Mutations in an antibody Fv modelled against a Neisseriaceae antibiotic biosynthesis monooxygenase

The target is an antibiotic biosynthesis monooxygenase from Neisseriaceae.

Target sequence: MVQSSEVFVTAQFRVRPGQEEAMRSLLNKLAEATRTEAGCLSYRYCQSTTEPLCLTSIEHWQDGTAEAAHWKTPHLQEALIALGGLMDGEAEVHRYRPFE

Starting Fv: VH: EVQLQQSGPELVQPGASVKISCKTSGYTSTGYAMHWVKQSHGKSLEWIGGIMTQADLISYKQSFKDKATLTVDKSSSTAYMELNSLTSEDSAVYYCATWFTKYWGQGTLVTVSA VL: DILLTQSPAILSVSPGERVSFSCRASQSVKNHLHWFQQRINGSPRLLIEYGFFLASGIPSRFSGSGSGTDFTLTINSVESEDIADYYCQQLGIKPLTFGSGTKLEIK

The predicted pose of the binder on its target:
């Protein structure tokens, strides 16, 4: 049993001014669907306390295989196209392992 | 800002193959597809296909599935398109584009000489 | 495949005139449509994202409107540097498709 195979992911991005409600609706639906995936241990979107248009996902995956499978899901693929119109600039995605 | 830099022009003989590169510089996201587009002289733009390496997803327009092969070298942030069995109909400028087709390379001229 | 029909094929206008470009999709593409400018010997340059957002660095005389199947690009007051070909492109349904383009000329 490989217990140190867990993956943590952050995806940081900005919301285009005026698109906050559309973004919230999209991300709520994406997070709800993503939490049903096998190997998704937790998944949520958070807003910066100092820059309201700056958001991040905070993701916890059982292993790299589960995180890779997430990218193939219809719900993420559909959301990515819509996100391109709601984001101001590019997303920044980082992957981490436990540092315990 | 994201920039896409393509390899230089190619002059090739009929029946040969050519491999065009597209290197991403600046900040990049691995979760977005790289698309390839053909533009013959004086004509409109035609989508060839796209590759999203994060998802191991490759799509081709049906007319290009036996003509083009899309690959990516993740370690160098470089995407490639290989065109095989070239004919004069393959003479065109080829573009790469990413980030929901918002960022485009400068184009690569391929000339298939008689 | 989604057919994008651009009309007219050629627009001839005088400097300072308002001009509009039409792009009609054979089925709804929602707002997943971009407008591009291509000057002679140049690569495509993004003007309008997702139907109506002005792309970074593009002058405010350019604007986009429409959704679903009927889209319009407008130049409020044409300038000489606007001489180019203009393309619409949909990105929501594979294969991605482009319109045949509209050429803008100065009288």
């Amino acid at each position: 049993m490989v217990q140190s195979s867990e993956v943590f992911v952050t995806a940081q991005f900005r919301v285009r001014p005026g698109q906050e409600e559309a973004m919230r609706s999209l991300l709520n639906k994406l997070a709800e669907a993503t939490r049903t995936e096998a190997g998704c241990l937790s998944y949520r979107y958070c807003q910066s306390t100092t820059e309201p248009l700056c958001l991040t996902s905070i993701e916890h995956w059982q292993d790299g295989t589960a995180e890779a499978a997430h990218w193939k899901t219809p719900h993420l693929q559909e959301a990515l196209i819509a996100l391109g119109g709601l984001m101001d600039g590019e997303a920044e995605v980082h992957r981490y392992r436990p540092f315990e | 800002e994201v920039q896409l830099q393509q390899s230089g022009p190619e002059l090739v003989q009929p029946g040969a193959s050519v491999k065009i590169s597209c290197k991403t510089s600046g900040y990049t996201s691995t979760g977005y597809a790289m698309h390839w587009v053909k533009q013959s002289h004086g004509k409109s733009l035609e989508w060839i296909g796209g590759i999203m390496t994060q998802a191991d997803l490759i799509s081709y327009k049906q007319s290009f599935k036996d003509k083009a092969t899309l690959t990516v070298d993740k370690s160098s942030s470089t995407a490639y398109m290989e065109l095989n069995s070239l004919t004069s109909e393959d003479s065109a400028v080829y573009y790469c584009a990413t980030w929901f087709t918002k960022y485009w390379g400068q184009g690569t001229l391929v000339t298939v000489s008689a | 495949d989604i057919l994008l029909t651009q009309s007219p094929a050629i627009l001839s206008v005088s400097p300072g005139e308002r001009v509009s470009f039409s792009c009609r999709a054979s089925q709804s593409v929602k707002n997943h449509l971009h407008w591009f400018q291509q000057r002679i010997n140049g690569s495509p340059r993004l003007l309008i994202e997702y139907g109506f957002f002005l792309a970074s660095g593009i002058p405010s005389r350019f604007s986009g409107s429409g959704s679903g199947t009927d889209f319009t690009l407008t130049i409020n007051s044409v300038e000489s540097e606007d001489i180019a070909d203009y393309y619409c492109q949909q990105l929501g349904i594979k294969p991605l498709t482009f319109g045949s383009g509209t050429k803008l000329e100065i009288k």

All structures and binding effects described here are predicted by computation, and none has been measured. Binder residues are marked HC (heavy chain) or LC (light chain) and numbered sequentially along each chain, while unmarked residues belong to the target.

HC Y103H is predicted to improve binding over the starting design. In CDR-H3, histidine keeps both the hydrogen bond and the packing that tyrosine has with E90, a target loop residue. HC T98 gains a hydrogen bond to E90, and HC Q54 now rests against R95. The smaller ring may leave room for a better arrangement of polar groups around the glutamate. This mutant becomes the current lead.

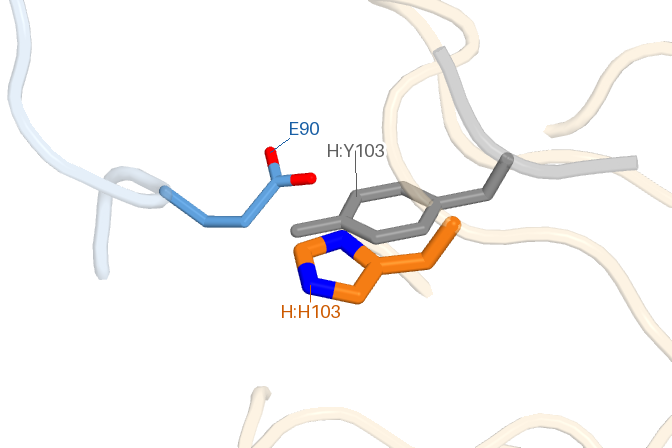
HC Y103H beside target E90, with the old side chain in gray, the new one in orange and target residues in blue. These views use one predicted model apiece and draw its polar contacts as dashes; the description keeps to bonds found in a majority of the models.

With HC Q54Y, the modelled complex seems more loosely bound than the current lead. In CDR-H2, tyrosine lies against W71 and R95 just as glutamine does. The larger side chain finds no new partner, but the contacts do not explain the loss. Glutamine is retained.

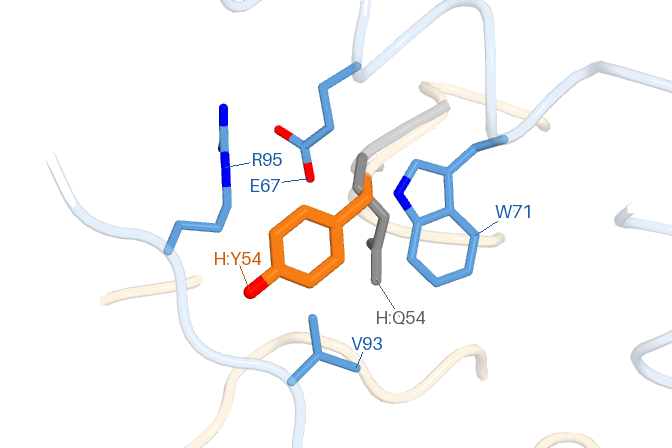
HC Q54Y with target E67, W71, V93 and R95.

The HC K102R mutant is predicted to engage the target less strongly than the current lead. The CDR-H3 lysine hydrogen-bonds to the backbone of G84 and M87, despite the like charge of R16 nearby. Arginine remains near R16 and exchanges M87 for G89, while HC T98 and HC H103 lose their hydrogen bonds to E90. Its broader tip may disturb this polar network, and lysine stays.

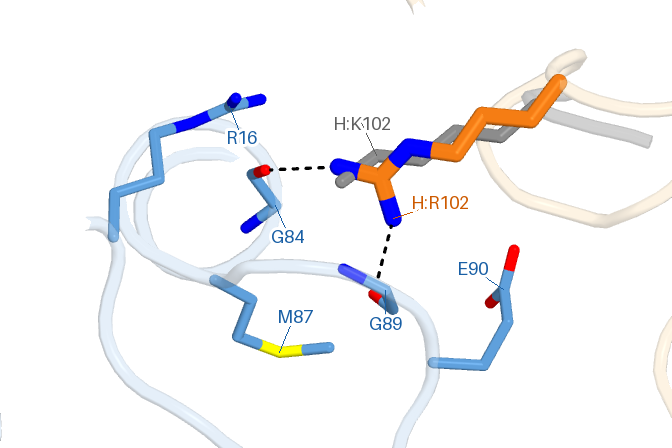
HC K102R with target R16, G84, M87, G89 and E90.

If HC Q54M is introduced, the target is expected to find the Fv an essentially unchanged partner. Methionine keeps the contact with W71 and gives up the one with R95, suggesting that a flexible nonpolar chain serves about as well as glutamine here. The current lead is unchanged.

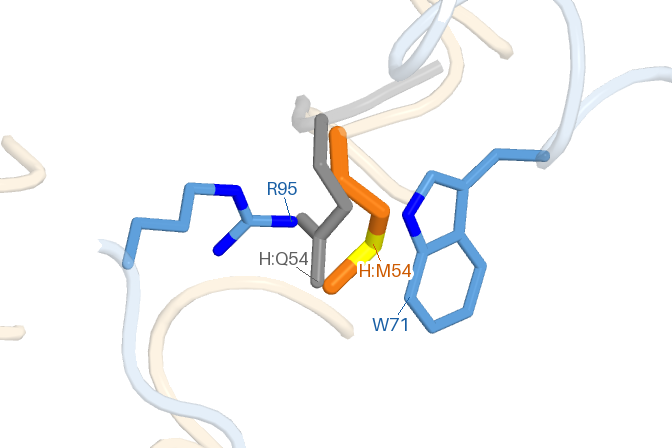
HC Q54M with target W71 and R95.

HC Y32F with LC Y50G is likely a setback for predicted binding. HC position 32, in CDR-H1, has no stable contact with either ring. LC Y50, in CDR-L2, hydrogen-bonds to the I81 backbone and covers G84 and G85, where the lack of side chains lets a ring approach the helix closely. Glycine forfeits all of this, which probably outweighs a new contact between HC T28 and E92, although neither mutation is tested alone. Both are discarded.

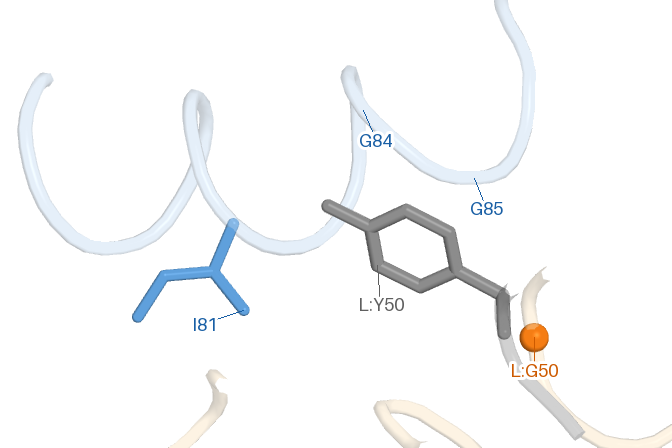
LC Y50G with target I81, G84 and G85.

If HC A55S and LC L91M are applied, computed binding drops sharply. The Fv adopts a different pose. HC A55 in CDR-H2 sits against W71, whereas serine only grazes T65 and A69. In CDR-L3, LC position 91 trades a glancing contact with I81 for packing against E32. Because the whole binder moves, the loss cannot be assigned to either mutation, and neither is kept.

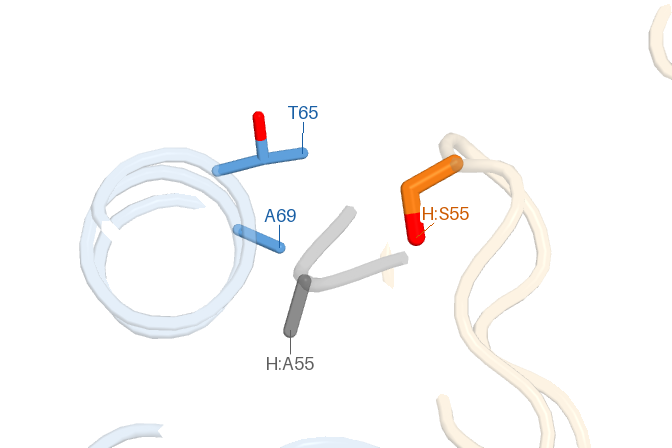
HC A55S with target T65 and A69, the old binder superimposed on the new pose.

In terms of predicted binding, HC Y32F with HC W99F is an improvement over the current lead. HC W99 touches M87, G89, E90 and A91 in the starting design but has no persistent contact in the current lead. Phenylalanine at this CDR-H3 position settles against L80 and I81, a nonpolar helical patch well suited to a plain aromatic ring. HC F32 makes no stable contact, and HC Y27 loses its contact with E90. The new packing is a plausible source of the gain, though it is not isolated. The double mutant becomes the current lead.

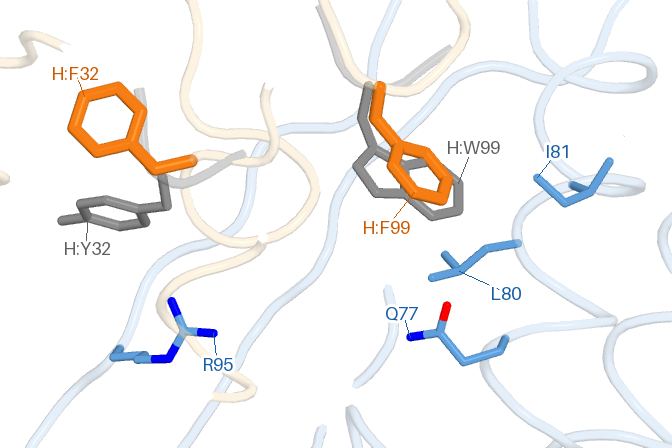
HC W99F and HC Y32F with target Q77, L80, I81 and R95.

With HC F99W and HC K102D, the predicted complex seems far more loosely bound. No reliable binding arrangement emerges, so the new contacts cannot be read. The pair removes the phenylalanine that meets L80 and I81 and the lysine that bonds to the G84 backbone. Aspartate might seem a good match for R16, but it cannot donate that hydrogen bond and could be repelled by E90. Both mutations are dropped.

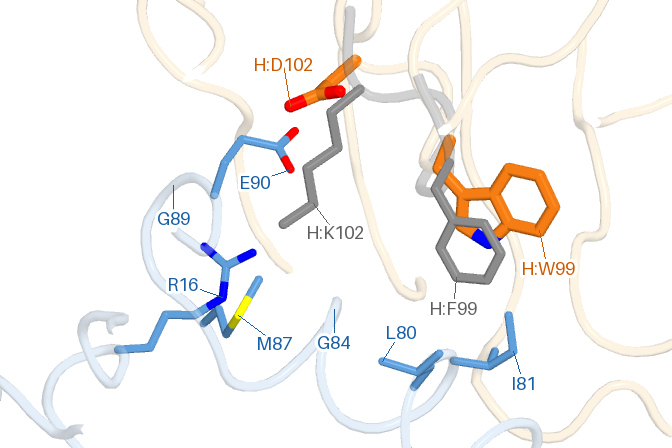
HC K102D and HC F99W with target R16, L80, I81, G84, M87, G89 and E90, the mutant superimposed on the earlier design's pose.

The mutant combining HC G31I and HC Q54Y is predicted to engage the target more strongly than the current lead. Tyrosine gives up the hydrogen bond that glutamine makes to R95 in this background, but spans W71, V93 and R95, bridging helix and strand. HC T98 also gains packing against E90. In CDR-H1, HC G31 brushes W71, while isoleucine has no lasting contact. Since HC Q54Y alone was unfavorable earlier, the gain may come from an indirect effect of HC I31, or the tyrosine may need its altered surroundings. This mutant becomes the current lead.

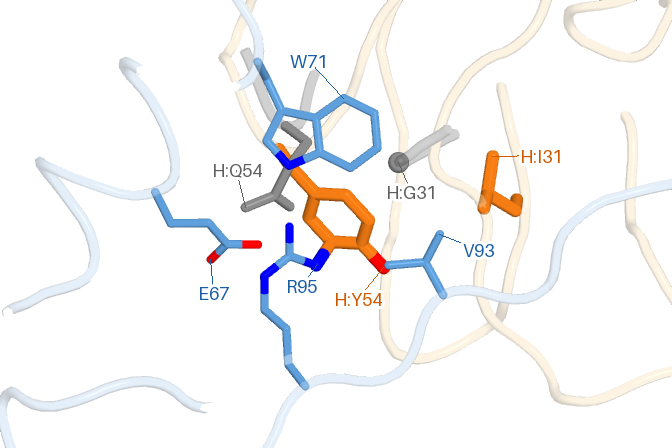
HC Q54Y and HC G31I with target E67, W71, V93 and R95.

If HC L57F and HC F99G are introduced, the target is expected to find the Fv a looser partner. HC F57 in CDR-H2 makes fuller contact with Q77 than leucine does, but glycine abandons L80 and I81. HC F32, which meets W71 and V93 in the current lead, loses both, and HC Y27 leaves E92. New contacts from HC I31 to V93 and HC Y54 to E67 apparently do not compensate. The pair is not kept.

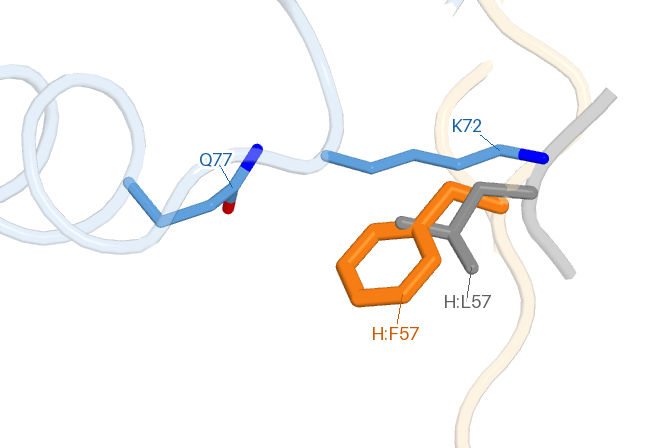
HC L57F with target K72 and Q77.

LC L96W is likely a major setback for predicted binding. The CDR-L3 leucine has no stable target contact, and tryptophan only skims I81. HC F100 gains contact with I81, but HC T98 loses its hold on E90 and HC Y27 leaves E92. The bulky indole may displace the neighboring heavy-chain loop. Leucine is retained.

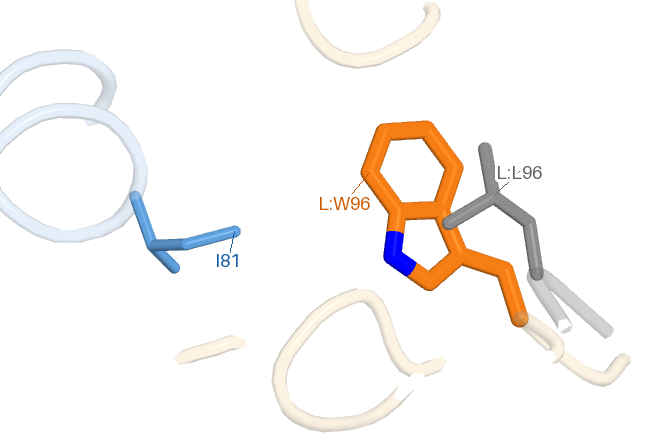
LC L96W with target I81.

If HC F100N is applied, computed binding falls steeply. The CDR-H3 phenylalanine nestles among L80, G84 and M87, where the helix gives way to a loop. The smaller, polar asparagine makes only marginal contact with L80, I81 and G84. HC V2 and HC T98 lose packing against E90, and HC Y27 leaves E92, although HC M52 reaches L80 and HC Y54 reaches E67. This single mutation points to the ring as a hydrophobic anchor, and phenylalanine stays.

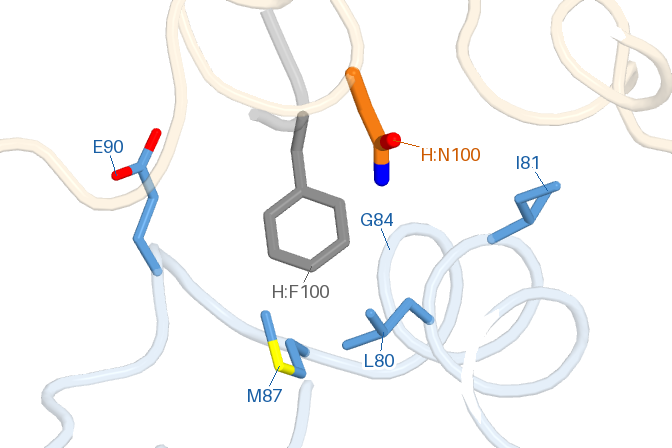
HC F100N with target L80, I81, G84, M87 and E90.

In terms of predicted binding, HC A33Y with HC F100N is a large step backward from the current lead. Neither alanine nor tyrosine at HC position 33, in CDR-H1, holds a target contact. Asparagine again vacates the nonpolar site and merely brushes G84. HC F100N alone causes a large loss, and the tyrosine does not rescue it. Neither is carried forward.

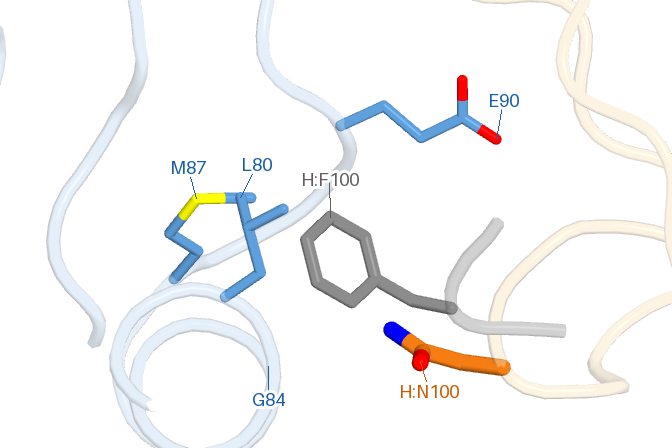
HC F100N with target L80, G84, M87 and E90.

With HC K102R and LC K94Y, the modelled complex seems more loosely bound. Arginine forms a salt bridge with E90 and keeps backbone hydrogen bonds to G84 and G89, but again loses the one to M87 and stays near R16. In CDR-L3, LC K94 has no stable contact and tyrosine scarcely reaches I81. CDR-H1 contacts rearrange, with HC S29 and HC I31 gaining partners as HC Y27 and HC F32 lose some. The result agrees with the earlier preference for lysine, though LC Y94 may contribute. The current lead stands.

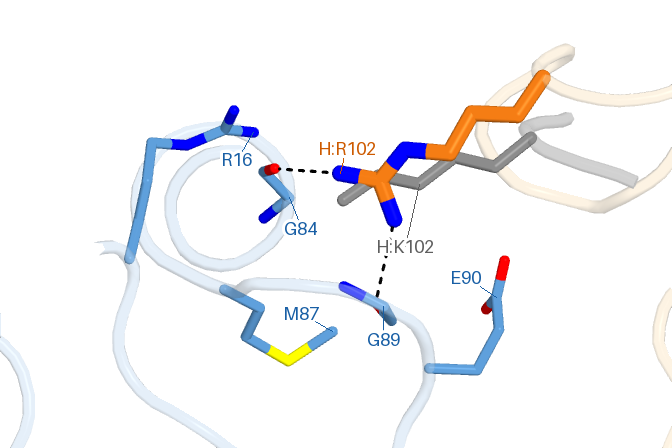
HC K102R with target R16, G84, M87, G89 and E90.

The mutant carrying HC T30A and HC A33Y is predicted to engage the target less strongly than the current lead. HC T30 in CDR-H1 rests against the strand residue V93, which the shorter alanine no longer holds, and HC Y33 again finds no partner. Contacts from HC V2 and HC T98 to E90, and from HC Y27 to E92, also lapse. Either mutation could unsettle this edge of the interface, and both are discarded.

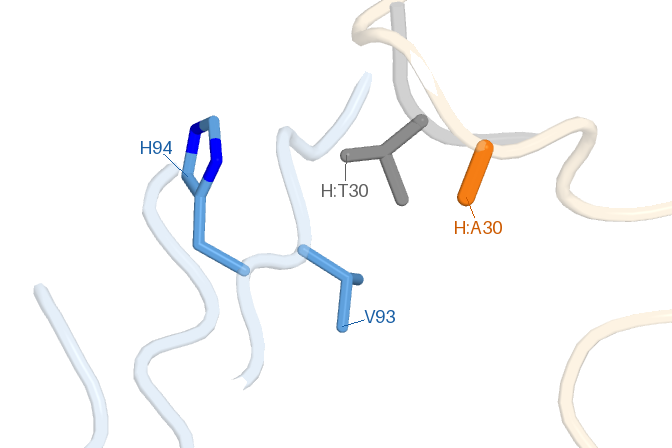
HC T30A with target V93 and H94.

If LC L91F is introduced, the target is expected to find the Fv a much looser partner. Phenylalanine presses against I81, which leucine only grazes, and LC Y50 gains a hydrogen bond to the G85 backbone. However, HC F99 loses its contact with I81, so the two rings may compete for the same surface. Leucine stays.

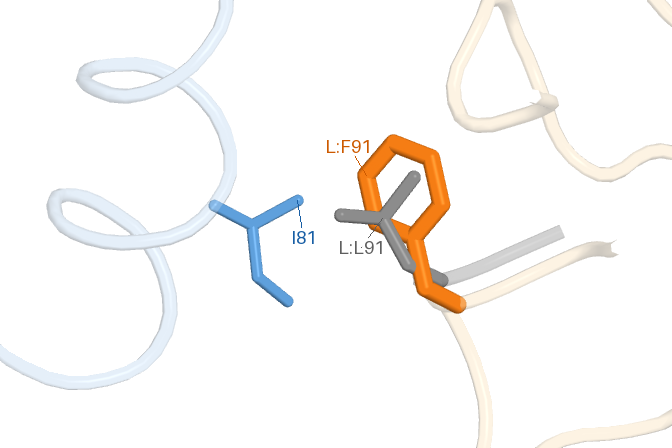
LC L91F with target I81.

LC F53L is likely a major setback for predicted binding. In CDR-L2, leucine keeps contact with R16 and adds G85, while HC F99 loses I81. A flat ring may suit the arginine better through stacking or a cation–π interaction, but the contacts only partly explain so large a loss. Phenylalanine is retained.

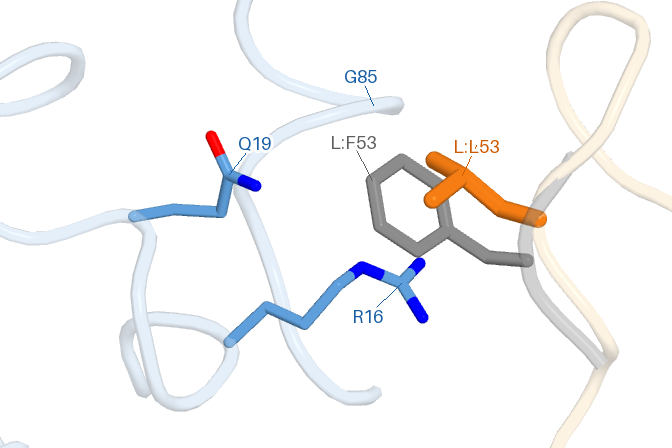
LC F53L with target R16, Q19 and G85.

The best design carries HC G31I, HC Y32F, HC Q54Y, HC W99F and HC Y103H. It is predicted to bind far better than the starting Fv, with a confidently modelled interface.

Final Fv: VH: EVQLQQSGPELVQPGASVKISCKTSGYTSTIFAMHWVKQSHGKSLEWIGGIMTYADLISYKQSFKDKATLTVDKSSSTAYMELNSLTSEDSAVYYCATFFTKHWGQGTLVTVSA VL: DILLTQSPAILSVSPGERVSFSCRASQSVKNHLHWFQQRINGSPRLLIEYGFFLASGIPSRFSGSGSGTDFTLTINSVESEDIADYYCQQLGIKPLTFGSGTKLEIK

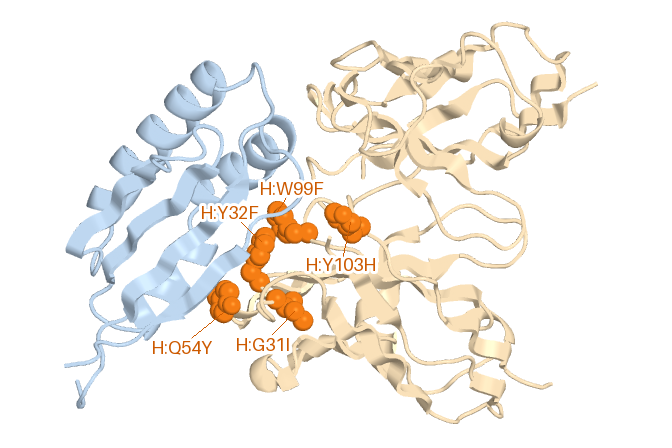
The whole final complex, with the target in pale blue, the binder in pale orange and side chains that differ from the start as orange spheres.

The predictions favor aromatic coverage of the target surface from L80 to M87. HC F100 supplies a nonpolar anchor, HC F99 meets L80 and I81, and LC Y50 lies over G84 and G85 while bonding to the backbone. Around E90 they favor compact hydrogen-bonding side chains, HC T98 and HC H103, with lysine rather than arginine at HC position 102 to engage the nearby backbone. R16 is met by the ring of LC F53 and a salt bridge from LC E49, the latter untested by mutation. The patch of W71, V93 and R95 accommodates HC T30, HC F32, HC Y54 and HC A55, although the tyrosine appears favorable only in combination with other changes.

The predictions disfavor replacing the rings at HC position 100 or LC position 53 with the smaller side chains tried, and adding aromatic bulk at LC position 91 or 96 near I81. Pairs that include glycine at HC position 99 or LC position 50, aspartate at HC position 102, or serine at HC position 55 also fare worse. In these models, a new contact is seldom worth disturbing the existing ones at I81 and E90.